Q: Which two sequences does this discussion start from?
The target, FAM50A (family with sequence similarity 50 member A) from bony fish, possibly only one domain of it: MAQYKGAASEAGRAMQLMKKREKEREQLEQLKQKIAEDNMVKSNIDKKFSAHYDAVEAELKSSTVGLVTLNDMKAKQEALVKEREKQLAKKEQSKELQL
The binder, a 94-residue minibinder: SSRAFDRALDALRRMLDNGASDRDAKALERAADELEREYAKKQPYFVSLASLGVAMIIIILKQPLSPDLKKKLIRQARNFLEDAKELFDEIEAR

Co-folded model of the target and the binder:
Amino acid sequence: MAQYKGAASEAGRAMQLMKKREKEREQLEQLKQKIAEDNMVKSNIDKKFSAHYDAVEAELKSSTVGLVTLNDMKAKQEALVKEREKQLAKKEQSKELQL
Amino acid sequence: SSRAFDRALDALRRMLDNGASDRDAKALERAADELEREYAKKQPYFVSLASLGVAMIIIILKQPLSPDLKKKLIRQARNFLEDAKELFDEIEAR
């Protein structure tokens, strides 16, 4: 009787673990899909921006005023990248603190 | 909707038609601010590059470059913002 009860309890626990693992797998697949979609958005805008920047650079590089303009654009780009990295770090920190 | 992109593209179109103006440059700045305010949390990477594209043309407009070169670069900025708007509309449709 104790062995029979132990076997039934173990089967119930195993079923709950299987259901939990299936839910975790589904959540992981949804996260992988979202990451893939986000990476595609980043890649698409990266390609468009890089082509745009290269076209602007080609027009400006032939003159002193153009070269000064390119330096200003580089400084602005660096400032925006740093600001984005700073905001992402704050967002990740806040997300962890919500647990 | 993509009202921020429409406003930016309208400002660039007016500059191509009538020449660069402070009014249109301010319209570009406001469009970039609107995009940042409304969409930066959802798509921060996209918005930072779109906003940088706007900042580049604003910097160019302030330089003593020839009118023909400014016009060419305004057309290039329009091409970029049209592409960015198309991507934005695809993201919004998801």
Where on the target does the binder sit?

A: It lies along helical stretches of the target between K34 and K91. The target's I45, F49, Y53, V56, L60 and M73 offer greasy surface, while K48, E59, R84 and K91 add charge. The binder answers mainly with helices 3 and 4 and the loop between them. Everything here, structures and outcomes alike, is computed from how a model rates the interface; nothing is measured, and whether any design really binds is unknown.

Q: The first mutant carries Q43S and M56F. What do they do?

A: In the parent sequence, binder Q43, in a loop, grazes target D38 and V41. Binder M56, in helix 3, sits among target F49, H52, Y53, V56 and M73. Predicted affinity decreases sharply, and the parent sequence stays. The model finds no dependable placement, so there are no new contacts to interpret, and the contacts alone don't say which replacement is responsible.

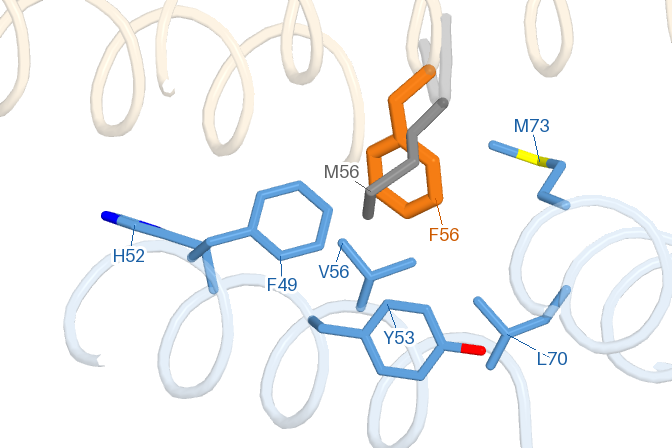
M56F in close-up, with the old side chain gray, the new one orange and target residues including F49, Y53 and M73 in blue. The close-ups each come from a single predicted structure, whose polar contacts are dashed; some don't hold up in repeat predictions, and the text doesn't count them.

Q: What if M56F comes with F46I and Q76L instead?

A: Binder F46, in helix 3, touches target V41 and I45. Binder Q76, in helix 4, hydrogen-bonds to target H52 and lies against H52 and A55. This mutant is a better predicted binder and becomes the parent sequence. I46 keeps only V41, F56 meets F49, Y53 and M73, and L76 rests on A55 and V56, with its backbone hydrogen-bonded to H52. Leucine probably suits that nonpolar patch better than glutamine, though the three replacements aren't separated. M56F alone evidently doesn't rule out a good prediction.

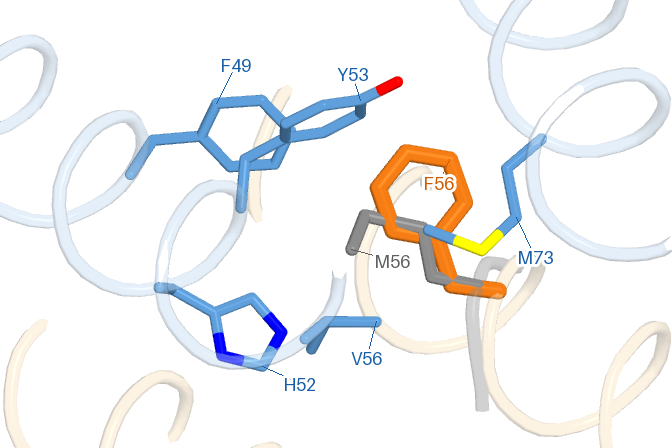
M56F beside target F49, H52, Y53, V56 and M73.

Q: Next come S48L in helix 3 and L65I in the loop. What changes?

A: Binder S48 hydrogen-bonds to target R84, and binder L65 covers target L60 and V65. Predicted affinity is essentially unchanged, so the parent sequence stays. L48 turns to target L80, while I65 only skims V65. Binder E36 now forms a salt bridge with R84, which may compensate for the lost hydrogen bond.

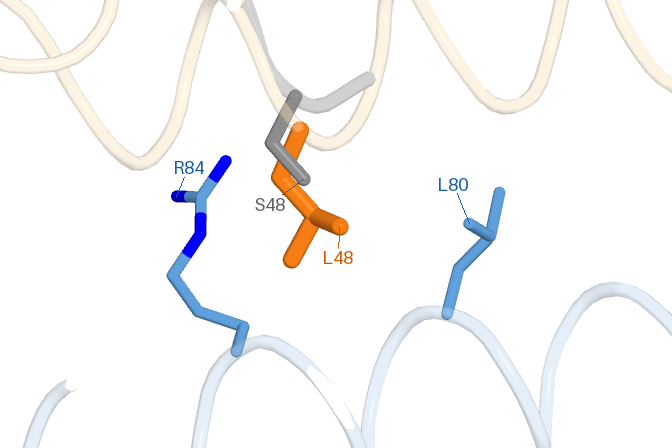
S48L beside target L80 and R84.

Q: And L65F, L69A and A84L together?

A: Binder L65 again covers target L60 and V65; in helix 4, L69 leans on target E59 and A84 just reaches I45. Binding is predicted to hold level, and the parent sequence is kept. F65 spreads over L60, V65, G66 and T69, A69 loses steady contact, and L84 gains little. The larger aromatic side chain at 65 may offset the loss at 69.

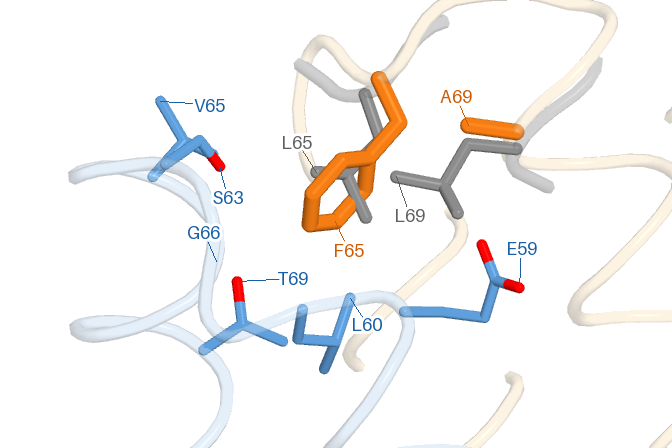
L65F and L69A beside target E59, L60, V65 and T69.

Q: How does a mutant with F56S, Q63E and A77G fare?

A: Binder F56 lies against target F49, Y53 and M73. Q63, in the loop, touches target T69, and A77, in helix 4, brushes H52. The combination is computed to be strongly unfavorable and is dropped. No reliable placement remains to show new contacts. Small, polar serine is likely a poor substitute for phenylalanine in such greasy surroundings, but the other two replacements may contribute.

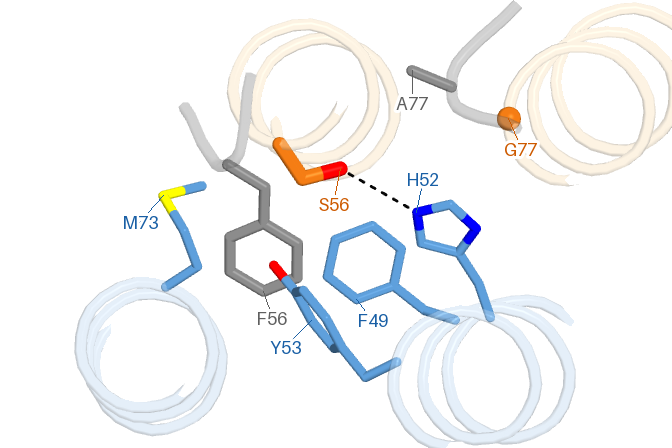
F56S and A77G beside target F49, H52, Y53 and M73.

Q: What about S48T, L49Y and D89E?

A: Binder S48 hydrogen-bonds to target R84, L49 in helix 3 covers target I45 and F49, and D89 in helix 4 has no steady contact. The trio is predicted to boost binding, and it is carried forward as the parent sequence. T48 keeps the hydrogen bond, Y49 stays on I45 and F49, and E89 remains out of contact. Binder E36 gains a salt bridge with R84, while P44 and Y45 reach L88. Tyrosine's larger aromatic surface may help at 49, though its share isn't isolated.

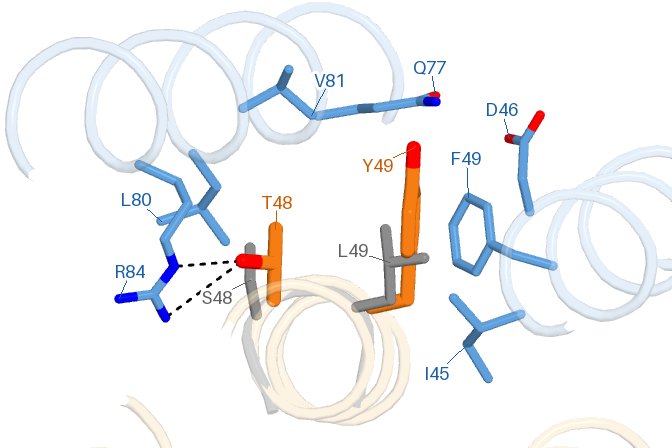
L49Y and S48T beside target I45, D46, F49 and R84.

Q: Now K41D in helix 2 and L52G in helix 3. Does removing a large side chain matter?

A: Binder K41 has no steady partner, whereas L52 lies against target F49, K76, Q77 and L80. This mutant is a better predicted binder, so it becomes the parent sequence. D41 forms a salt bridge with target K91, a natural pairing of opposite charges. G52 only grazes F49, Q77 and L80, so the lost leucine contacts are evidently tolerated in this combination.

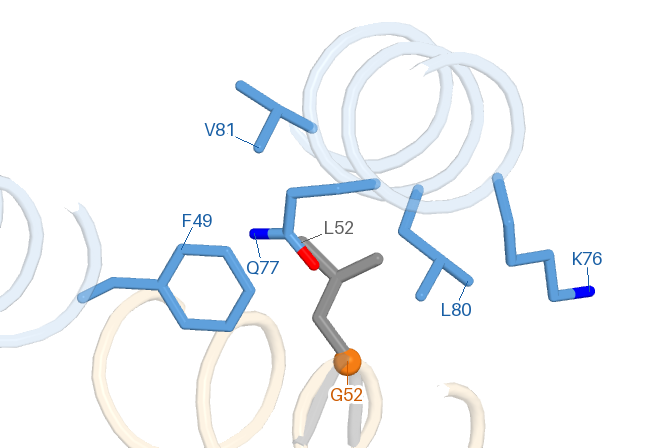
L52G beside target F49, K76, Q77 and L80.

Q: Can leucine serve at two greasy positions, as F56L and I91L?

A: Binder F56 meets target F49, H52, Y53 and M73, while I91, in helix 4, touches V41. Predicted affinity barely moves, and the parent sequence stays. L56 shifts its contacts to M73 and K76, and L91 keeps V41. Leucine is nonpolar too, which may be why the change is tolerated, although the contacts don't fully explain the balance.

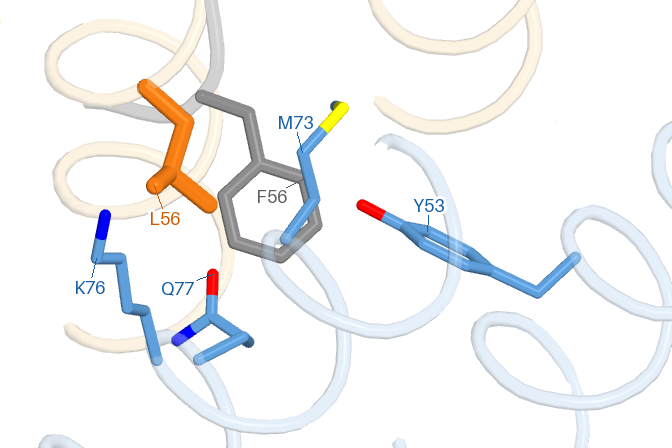
F56L beside target Y53, M73, K76 and Q77, with the old binder laid onto the new pose.

Q: What do L69F, K72R and F80H do in helix 4?

A: Binder L69 skims target E59 and L60, K72 forms a salt bridge with E59, and F80 covers I45, K48, F49 and H52. This is a poorer predicted binder, and it is not carried forward. F69 reaches L60 and S63, and R72 keeps the salt bridge, but H80 retains only F49. Histidine is smaller and more polar than phenylalanine, a plausible reason for the decline.

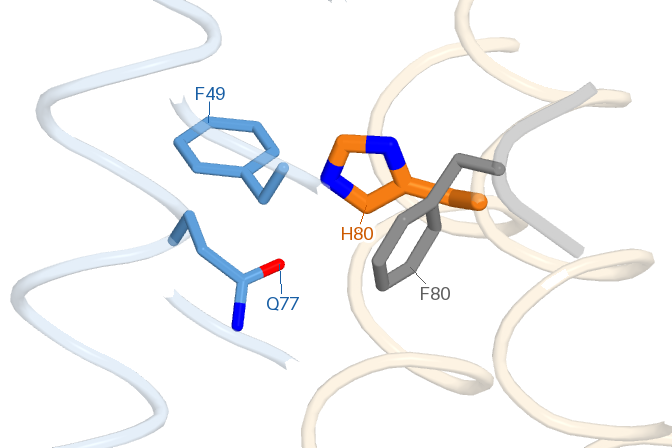
F80H beside target F49 and Q77, with the old binder laid onto the new pose.

Q: And the milder-looking E36D, P64V and A77T?

A: Binder E36, in helix 2, forms a salt bridge with target R84; P64, in the loop, rests on V65; A77 grazes H52. Predicted affinity decreases greatly, leaving the parent sequence in place. D36 keeps its salt bridge, V64 only skims L60 and V65, and T77 changes little. Elsewhere, binder D41 loses K91 and Y45 loses its hydrogen bond to E85. These losses may contribute, but the contacts don't account for so large a drop.

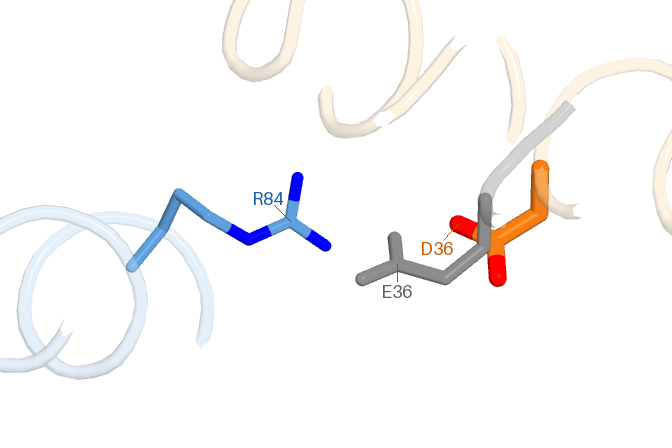
E36D beside target R84.

Q: Does added bulk help, as K42W, G53I and A55Y?

A: The backbone of binder K42, in helix 2, hydrogen-bonds to target K34. In helix 3, G53 brushes target F49 and A55 sits on K76. The mutant is computed to be far less favorable and is set aside. W42 merely grazes R84, I53 lies on H52, and Y55 covers K76 and L80. Binder P44 and Y45 both lose D38, so the extra size may disturb the fit nearby.

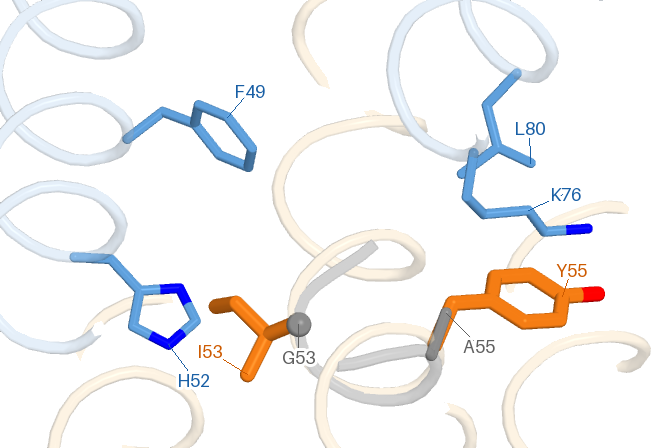
A55Y and G53I beside target F49, H52, K76 and L80.

Q: What happens with A40G, Y49I and F56R?

A: Binder A40, in helix 2, grazes target R84. Y49 touches I45, D46, F49, Q77 and V81 and hydrogen-bonds to D46, while F56 occupies its site by F49, H52, Y53 and M73. The set is predicted to diminish binding severely, and the parent sequence stands. The model can't place this mutant dependably. A charged arginine probably fits badly in the greasy site around 56, though the effects aren't separated.

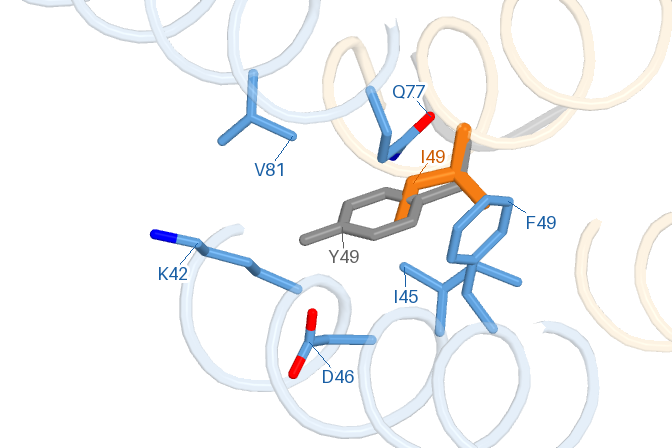
Y49I beside target I45, D46, F49 and Q77, laid onto the earlier design's pose.

Q: K72R returns, now with L73K and F80Y. How does that go?

A: Binder K72 pairs with target E59, L73 in helix 4 covers V56, E59 and L60, and F80 meets I45, K48, F49 and H52. It is a much poorer predicted binder, so nothing is carried forward. No trustworthy new contacts emerge. Charged lysine may be unwelcome beside V56 and L60, but F80Y is also untested alone.

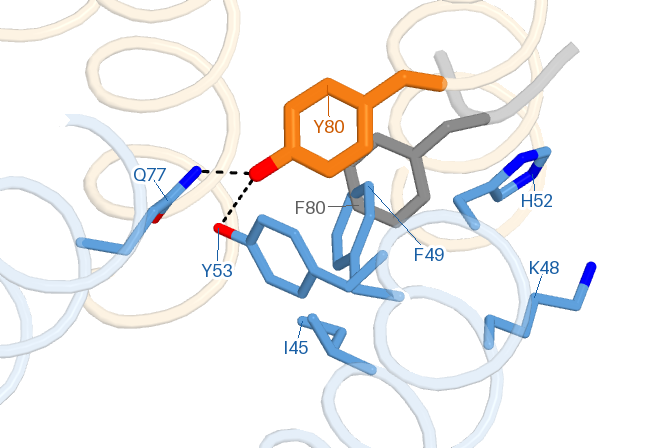
F80Y beside target I45, K48, F49 and H52.

Q: What about A40Q, Y49L and I59S?

A: Binder A40 and Y49 have the contacts just described; I59, in helix 3, lies against target D72, M73 and K76. Predicted affinity falls steeply, and the parent sequence remains. Again the placement is unreliable. Leucine at 49 was workable in the starting design, so losing nonpolar I59 may matter, but the set can't settle it.

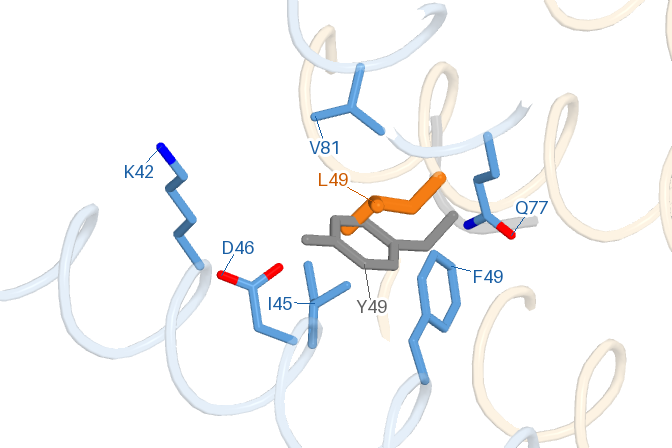
Y49L beside target I45, D46, F49, Q77 and V81.

Q: And I46Y, L87Q and I91D?

A: Binder I46 and I91 both touch target V41, while L87, in helix 4, covers N44 and I45. This mutant is computed to be highly unfavorable and is not kept. The binder shifts: Y46 meets I45 and F49, Q87 meets V41 and I45, and D91 loses steady contact. Putting polar and charged groups near V41 and I45 is a likely drawback.

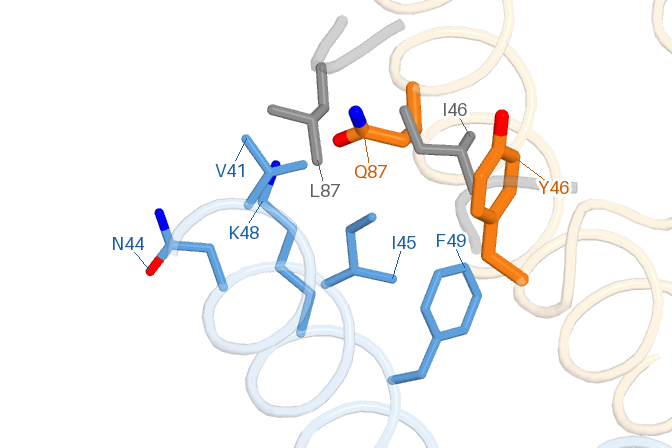
L87Q and I46Y beside target V41, N44, I45 and F49.

Q: What do A40G, G52Y and I60R do?

A: Binder A40 grazes target R84, G52 skims F49, Q77 and L80, and I60, in helix 3, sits on M73. Binding is predicted to weaken drastically, so the parent sequence is retained. With no dependable placement, new contacts can't be read. Charged arginine is probably a poor match for M73, though bulky Y52 could also contribute.

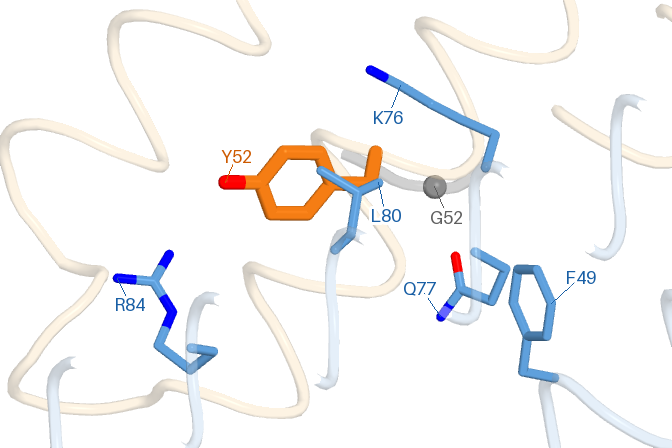
G52Y beside target F49, K76, Q77 and L80, laid onto the earlier design's pose.

Q: Which design is best overall?

A: The parent sequence after K41D and L52G, which also carries F46I, M56F, Q76L, S48T, L49Y and D89E. Its predicted affinity is far above that of the starting design.
The best design: SSRAFDRALDALRRMLDNGASDRDAKALERAADELEREYADKQPYIVTYASGGVAFIIIILKQPLSPDLKKKLIRLARNFLEDAKELFEEIEAR

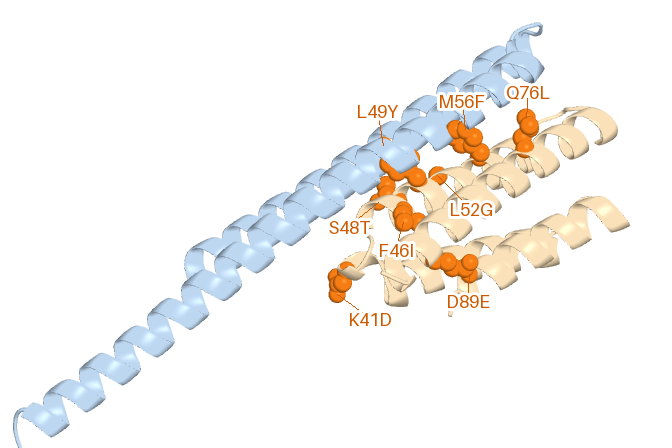
The whole final complex, with the target pale blue, the binder pale orange and the side chains that differ from the start as orange spheres.

Q: What, then, does this target want from a binder?

A: The predictions favor a greasy core with charged pairs around it. At binder 56, phenylalanine works beside target F49, Y53 and M73, and leucine is tolerated; serine and arginine appear only in failed sets. Nonpolar side chains also suit 59 and 60 near M73, 73 and 76 near V56, 80 near F49, and 46, 87 and 91 near V41 and I45. Tyrosine at 49 looks useful, with contacts to I45, F49 and D46.

For charge, the predictions favor an acid at 36 for R84, an acid at 41 for K91, and lysine at 72 for E59; arginine keeps that last pairing, but only within a poorer mutant. Threonine at 48 can hydrogen-bond to R84, though leucine there costs little. Glycine at 52 is acceptable.

What to avoid, with less certainty because the replacements came in groups, is polar or charged side chains in the greasy core and added bulk at 42, 53 and 55. Even mild changes can fail together, as E36D, P64V and A77T show, so matching contacts one by one is no guarantee.